A minibinder and its variants against a bacterial TPP-binding domain

The starting design was a 67-residue minibinder with no reliably defined position on its target, a bacterial protein containing the N-terminal TPP-binding domain of thiamine pyrophosphate enzymes. All structures and binding effects described here were computed, not measured.

Target sequence: MEAAAFWQMLKQRGLTFFAGVPDSTFRAAYDVMLSDPEIRYIPAVREDVALGVASAAYFVGRRGGVIMQNSGLGNLINPLTSFSLMYHIPLLLIIGWRGYGGPPNDAPEHWIMGEKTPAFLDLLDIPYVILEPEDSASVLDSLLETIDAKSIPGALLVRAGVMT

Starting binder sequence: MRLRLATLDQLIEVFKRFARNNSGELSRLDPDSDEGMVQIVARHFEEYGFNFAYVDEDDEDDIIVPR

The predicted pose of the binder on its target:
């Protein structure tokens, strides 16, 4: 799906405030986002900081998002369990799914998390959906309904090549 | 002393107290604005690696942030 269409879909749902750690999965999406005056993006040095910063949107009555790759979930274990899930702080995690499809897809350092990403989210009871270009709005709305109903983080998984 | 988990509002008060008690620029930020709260939260995570907060059931204004 086109990067501009992706951001328009998020903005229409009140998602205009993001923090993140750069990942090549989102290269085209970053270019569009950084040029959009309606979107506020705060780069962070680590995913745990990004999660805290994006959560500040909720504290002031807005929706927040985090942009990251799946390998960064390791840096989120503590704040997801001790902060986000414990205090029922809703957040959209936009996760680049490195290593999807298993070996030899992607570089070898991504093969384990590529396989384990869904199991990791299931372990923490974090709802997730996979971005499909054909049904992107429907899939996102389903996730946002769950995030809002449970008041917890939820993950939108983005496979390589989906964002153009 | 009996402890319970702080509520979300009490947790948000942790961030506001952190800013008010800061000897520098954080005390001048508006904690009800997104710009102010973002900076307060980012700095608090940097200093404390915030996990959770408790209250003393006998003094609910006494919010305890373990390290």
């Amino acid at each position: 799906m086109e990067a501009a269409a992706f951001w328009q879909m998020l903005k229409q749902r009140g998602l205009t405030f993001f923090a993140g750690v750069p990942d090549s999965t989102f290269r085209a999406a970053y270019d569009v986002m950084l040029s959009d005056p309606e979107i506020r993006y705060i780069p962070a040095v680590r995913e745990d900081v990004a999660l805290g910063v994006a959560s500040a949107a909720y504290f002031v009555g807005r929706r927040g998002g985090v942009i990251m790759q799946n390998s960064g979930l390791g840096n989120l274990i503590n704040p997801l369990t001790s902060f986000s899930l414990m205090y029922h702080i809703p957040l959209l995690l936009i996760i680049g799914w490195r290593g999807y499809g298993g070996p030899p897809n992607d570089a070898p350092e991504h093969w384990i998390m590529g396989e384990k990403t869904p199991a990791f989210l299931d372990l923490l009871d974090i709802p997730y959906v996979i971005l499909e270009p054909e049904d992107s709005a429907s899939v996102l709305d389903s996730l946002l309904e769950t995030i809002d109903a449970k008041s917890i983080p939820g993950a939108l998984l983005v496979r390589a090549g989906v964002m153009t | 002393m009996r402890l319970r988990l702080a509520t979300l509002d009490q947790l948000i008060e942790v961030f506001k107290r952190f800013a008010r008690n800061n000897s520098g620029e954080l005390s001048r930020l508006d904690p009800d604005s997104d710009e102010g709260m973002v900076q307060i939260v980012a700095r608090h995570f940097e200093e404390y690696g915030f996990n959770f907060a408790y209250v003393d059931e006998d003094d609910e204004d006494d919010i305890i942030v373990p390290r």

Each variant was made from, and compared with, the best design so far, which I call the reference. Mutations always belong to the binder, and they carried forward only when a variant became the reference.

The first variant paired F45M in helix 2 with A53V in a loop, where neither original residue had assignable contacts. Introducing them kept predicted affinity about the same. The binder's placement remained uncertain.

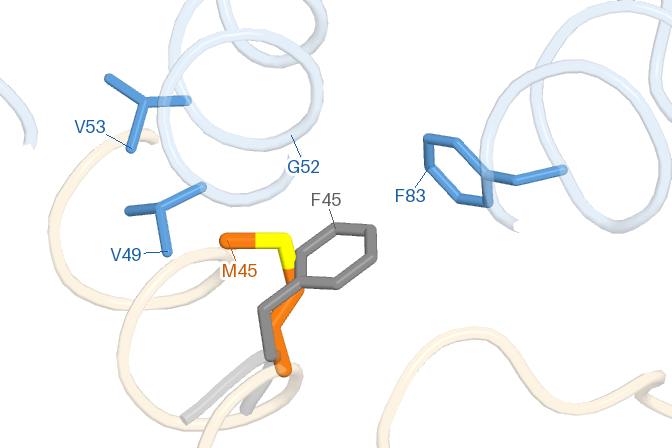
F45M is shown with the old side chain in gray, the new one in orange, and target V49, G52, V53 and F83 in blue. In every panel, a dashed line is a polar contact in that particular model; a bond that most other predictions lack is treated as absent in the text.

L11F in helix 1 came with the loop mutation N51D, again at positions without known partners. The expectation from the modelling was essentially unchanged binding. There was still no dependable interface to interpret.

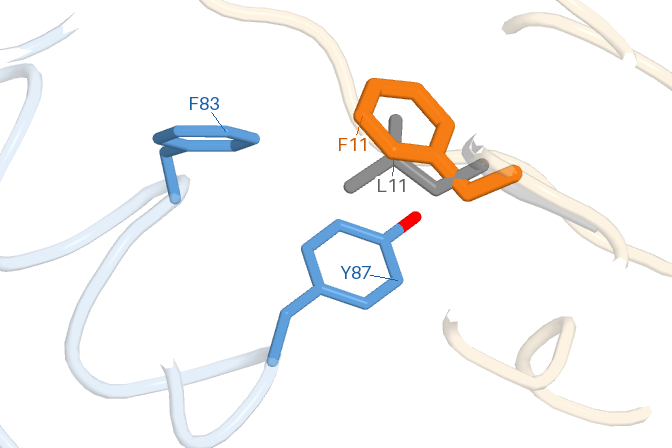
L11F is shown with target F83 and Y87.

E35S in helix 2 and N51S started from the same unplaced design. When binding was computed, the result was a loss relative to the reference. With neither pose settled, contacts could not explain it.

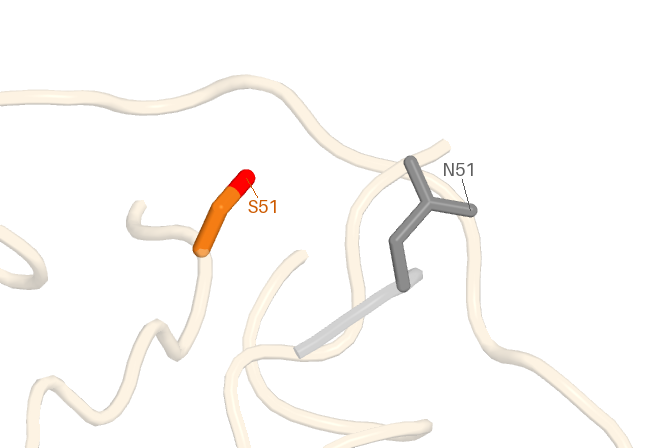
N51S is shown with the old binder overlaid on the new pose and no target residue near enough to draw.

D34P in helix 2 and F52P in a loop also replaced residues with undefined contacts. Introducing the prolines raised predicted affinity, and this variant became the reference. The binder now had a clear pose, with P34 against target F17, V60 and R62, and P52 against target M86 and Y87. Removing a charge beside a largely nonpolar patch may have helped, as may a stiffer backbone, but neither mutation was tested alone.

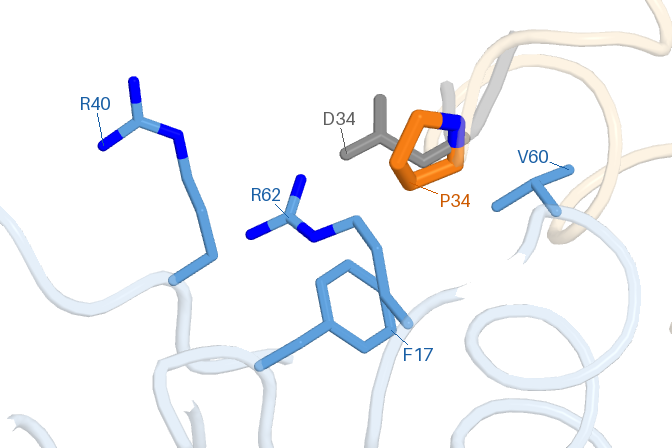
D34P is shown with target F17, R40, V60 and R62.

L5F, E35A and F50K came next. In the reference, strand residue L5 touched target M86, E35 grazed target R40, and loop residue F50 lay against target D48, P79 and F83. The prediction was much weaker binding. The pose became uncertain; I suspect a lysine charge was poorly suited to the target's proline and phenylalanine, though the other mutations may have contributed.

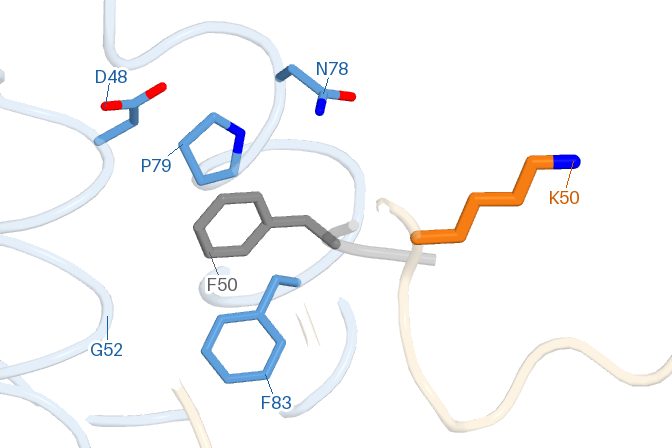
F50K is shown with target D48, G52, N78, P79 and F83, with the variant overlaid on the earlier design's pose.

I12W changed a helix 1 residue touching target F59, while P34V changed the proline beside target F17, V60 and R62. Computed binding came out about level with the reference. Both replacements kept those partners, and target F59 gained binder L11 while losing binder V41. Position 34 apparently could take a compact nonpolar residue other than proline.

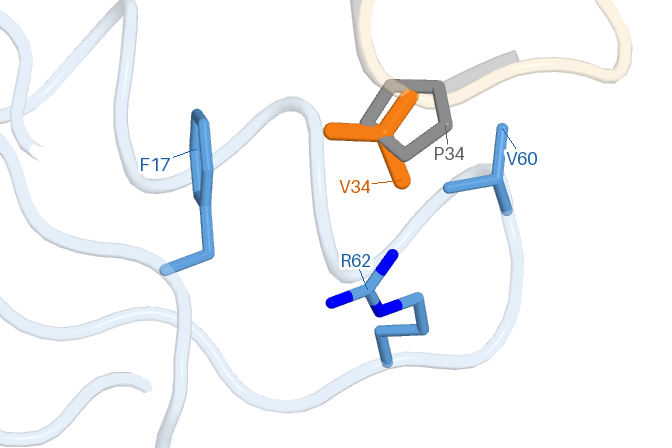
P34V is shown with target F17, V60 and R62.

N21R altered a helix 1 position with no persistent target contact, and F50Q replaced the ring against target D48, P79 and F83. Together they left predicted affinity roughly where it was. R21 found no steady partner, while Q50 stayed against P79 and F83 and hydrogen-bonded to the D48 backbone. The binder's A6 backbone gained a hydrogen bond to target Y87, and binder L8 lost target I89. An aromatic ring seemed dispensable at position 50.

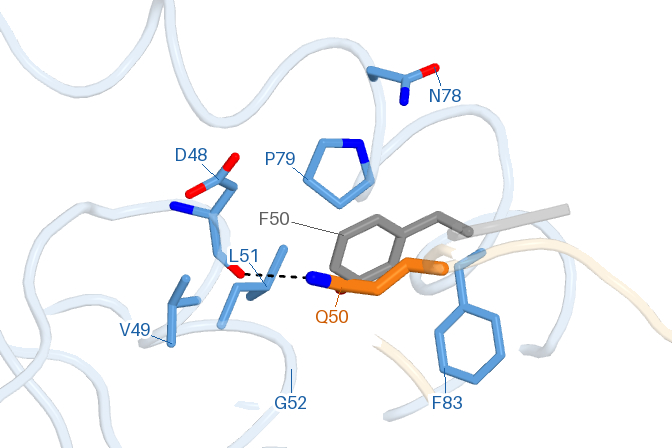
F50Q is shown with target D48, V49, L51, G52, N78, P79 and F83.

L5W and A53Y enlarged the leucine beside target M86 and the alanine whose backbone hydrogen-bonded to target Y87. The pair was predicted to weaken binding. No reliable pose remained, perhaps because the large rings crowded this edge of the site.

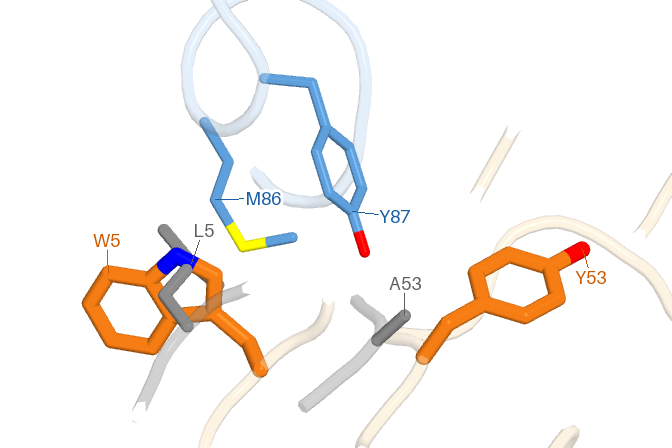
L5W and A53Y are shown with target M86 and Y87.

I12L and M37E both affected neighbours of target F59, with M37 in helix 2 also touching target A56 and V60. Modelled binding showed a loss against the reference. The binder could no longer be placed with confidence. A carboxylate on that nonpolar surface would plausibly be costly, although I12L was not separately assessed.

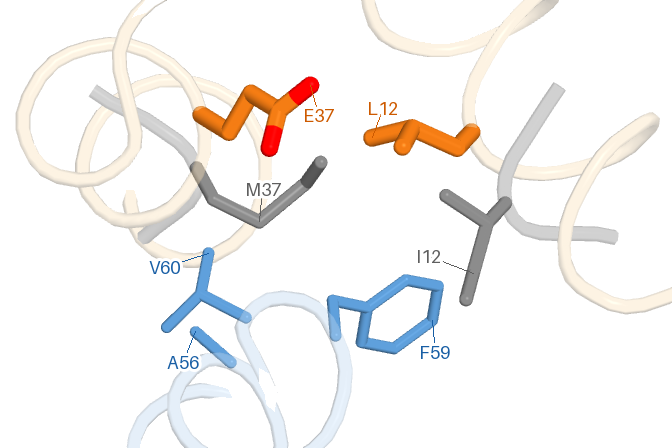
M37E and I12L are shown with target A56, F59 and V60.

M37Q replaced the same methionine, while F45S removed a ring lying against target G52 and F83. Introducing them lowered predicted affinity. The pose was again unresolved, possibly because both mutations exchanged hydrophobic surface for polar groups that prefer water.

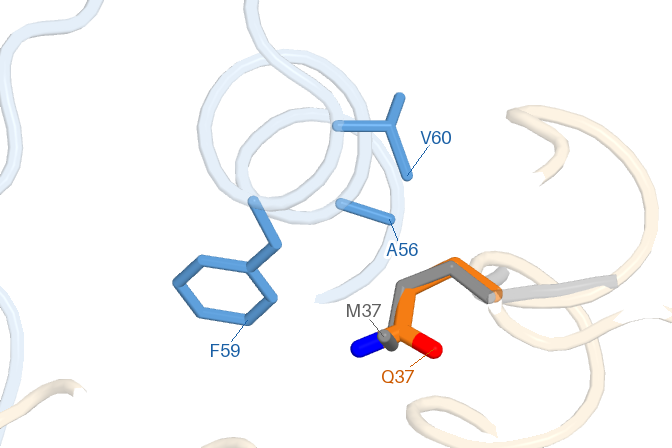
M37Q is shown with target A56, F59 and V60.

A6L changed a loop residue that brushed target Y87, and V38A shortened a helix 2 residue contacting target F17, I42, V53 and A56. The prediction was much stronger binding, making this the reference. L6 still only brushed Y87, and A38 retained F17 and V53. Binder E35 gained target F17, while binder F50 traded target F83 for N78. My guess is that the smaller residue at 38 let the helix seat better, though L6 may have contributed.

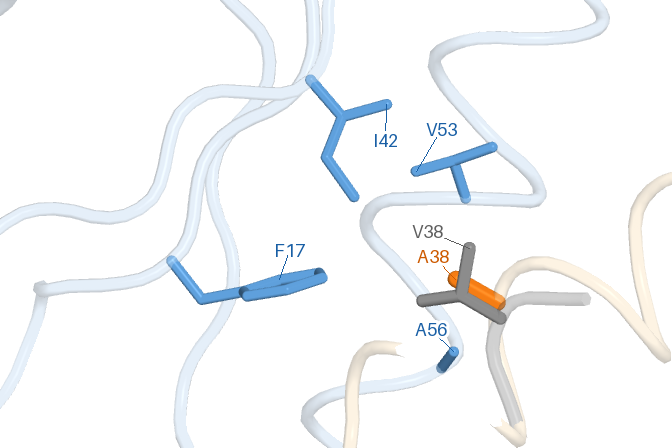
V38A is shown with target F17, I42, V53 and A56.

A38G trimmed the alanine against target F17 and V53, while A42I enlarged one a helical turn away that just reached V53. Computed binding showed a gain, and this variant became the reference. G38 made only light contact with target V53 and A56, whereas binder I42 rested against target V49, G52 and V53. Binder L11 also picked up target F59. The mutations may have been complementary, with glycine leaving clearance and isoleucine filling unused space.

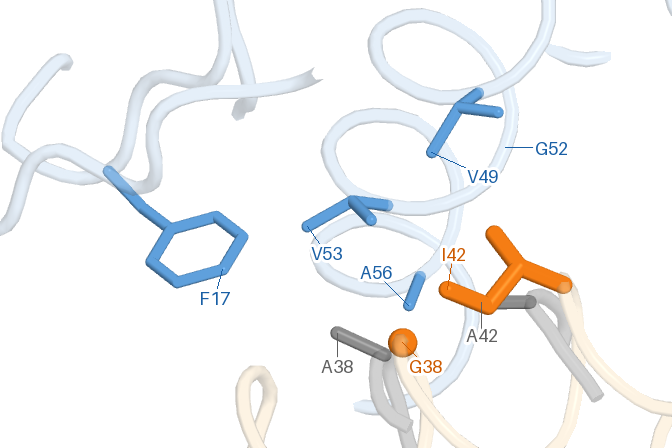
A42I and A38G are shown with target F17, V49, G52, V53 and A56.

V41Q replaced a helix 2 valine against target G52 and F59, and N51V replaced an asparagine hydrogen-bonded to target Y87. Introducing them sharply lowered predicted affinity. Q41 hydrogen-bonded to the target G52 backbone and touched A56 and F59, while V51 merely skimmed target S82. Nearby contacts shifted, including the loss of binder I42 from G52. The new hydrogen bond probably could not repay the burial of an amide and the lost bond to Y87.

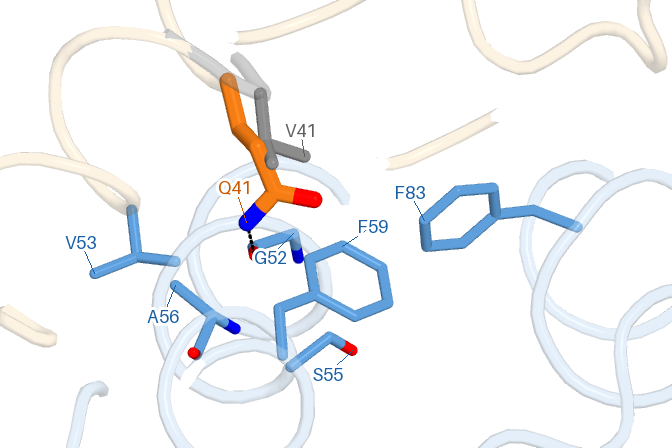
V41Q is shown with target G52, V53, S55, A56, F59 and F83.

I12W returned alongside M37F; I12 had touched target F59, and M37 both A56 and F59. Binding was predicted to weaken greatly. Both new rings kept those partners, and only the contact between binder V41 and F59 disappeared, so the contacts explained little. Since I12W had been tolerated earlier, I suspect the rigid phenylalanine fitted less well than flexible methionine, but the backgrounds differed.

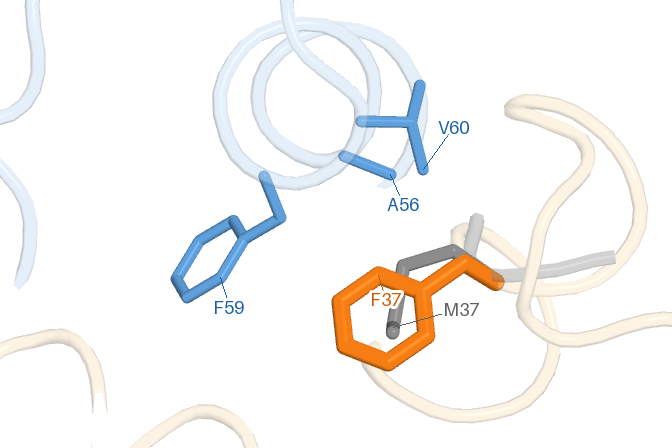
M37F is shown with target A56, F59 and V60.

L6M, E35L and A53P were combined. L6 had grazed target Y87, the A53 backbone had hydrogen-bonded to it, and E35 had touched target F17 and formed a salt bridge with R40. Modelled binding fell below the reference. M6 and P53 preserved the Y87 interactions, but L35 now lay against target I42. Binder P34 gained target R62, and binder L11 lost target F59. The missing salt bridge was a plausible cause.

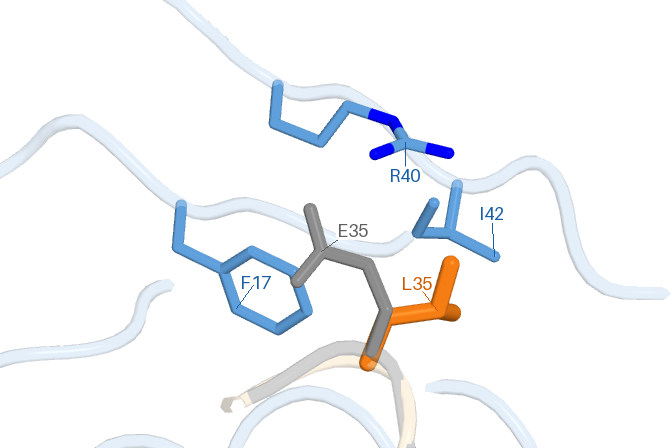
E35L is shown with target F17, R40 and I42.

L5V, L6A and F50L shortened three side chains. L5 had contacted target M86 and Y87, L6 had brushed Y87, and F50 had met target D48, N78 and P79. Introducing them raised predicted affinity, and the variant became the reference. V5 and A6 only grazed M86 and Y87, respectively, while L50 sat against target N78, P79 and F83. Binder L8 regained target I89, although L11 lost target F59 and P52 eased away from Y87. Leucine may have fitted better beside F83, but the credit belonged to the set.

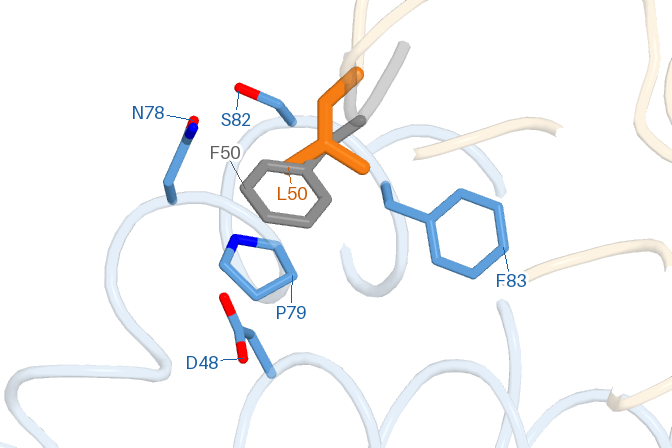
F50L is shown with target D48, N78, P79, S82 and F83.

D32W and P52F changed loop residues with only glancing contacts, D32 to target V60 and P52 to target M86 and Y87. The prediction was far weaker binding, with no trustworthy pose. Such light contacts hardly accounted for that. Proline 52 may have held the loop in shape, consistent with its earlier arrival in an improved variant, or the new rings may have lacked room.

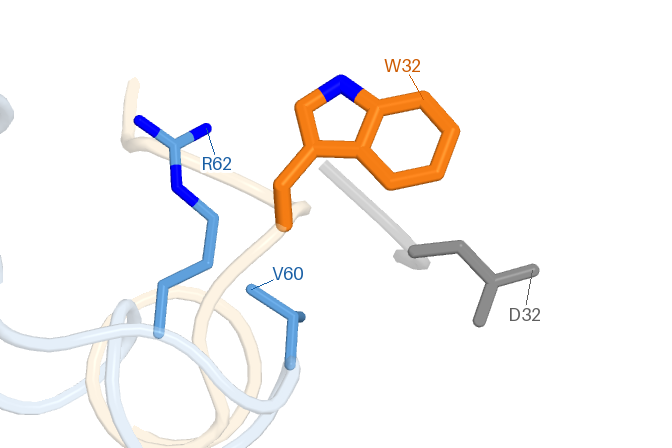
D32W is shown with target V60 and R62, with the variant overlaid on the earlier design's pose.

I12N replaced the isoleucine against target F59, and P34D the proline against target F17, A57 and V60. Computed binding showed a large loss. N12 still reached F59, but D34 kept only F17. Binder M37 and V41 lost F59 and E35 lost F17, despite added contacts from binder V5 and L11. Polar groups on this hydrophobic surface probably disturbed the seating of helix 2.

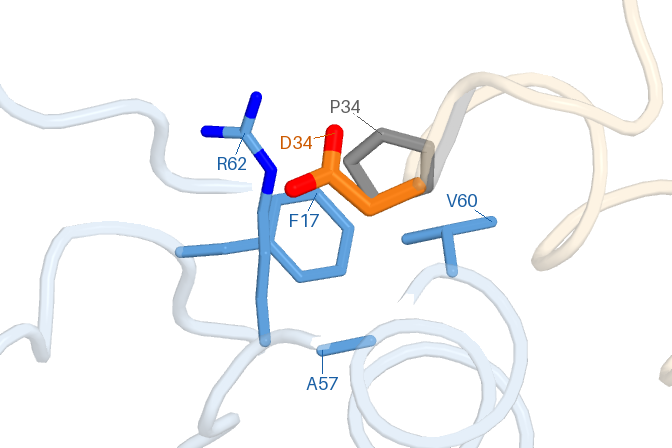
P34D is shown with target F17, A57, V60 and R62.

L11I, P34L and G38Q came together. L11 had touched target F83 and Y87, P34 had met target F17, A57 and V60, and G38 had skimmed target V53 and A56. Introducing them greatly lowered predicted affinity. I11 kept only Y87, L34 retained the proline's partners, and Q38 reached F17 and hydrogen-bonded to target R40. Among other shifts, binder I42 lost target V49 and G52, suggesting that glutamine displaced the helix, although its effect was not isolated.

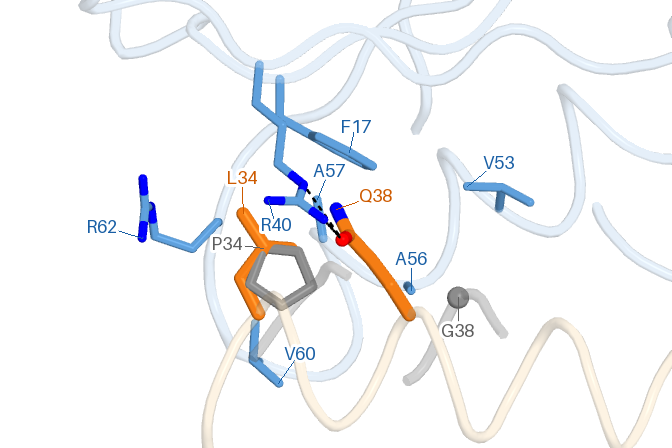
P34L and G38Q are shown with target F17, R40, V53, A56, A57, V60 and R62.

The best design overall was the reference established by L5V, L6A and F50L. It differed from the start by L5V, D34P, V38G, A42I, F50L and F52P, with position 6 back at alanine, and had a confidently modelled interface and far better predicted binding.

Final binder sequence: MRLRVATLDQLIEVFKRFARNNSGELSRLDPDSPEGMGQIVIRHFEEYGLNPAYVDEDDEDDIIVPR

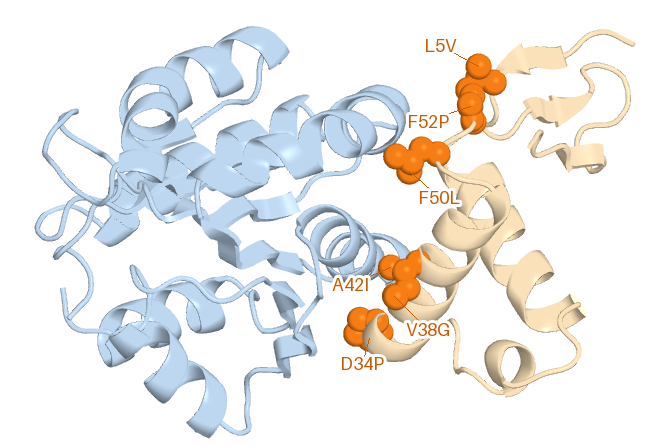
The final complex is shown with the target in pale blue, the binder in pale orange, and side chains that differ from the start as orange spheres.

For this target, the predictions favored a mostly hydrophobic face built from two helices. On binder helix 1, L8, L11, I12 and F15 together covered target Y58, F59, F83, Y87 and I89. On helix 2, M37, V41, I42 and F45 covered the target helix from V49 to F59 and reached F83. The preferred combination had a compact nonpolar residue at 34, methionine at 37, very little side chain at 38, isoleucine at 42, leucine at 50 and proline at 52. Its polar anchors were the salt bridge from binder E35 to target R40 and the hydrogen bond from the binder's A53 backbone to target Y87.

Because mutations came in groups, the cautions are inferences too. The predictions disfavored variants with aspartate at binder position 34 or lysine at 50, polar replacements at 37, 41 or 45, large rings at 5, 37 or 52, a long side chain at 38, or the loss of glutamate at 35.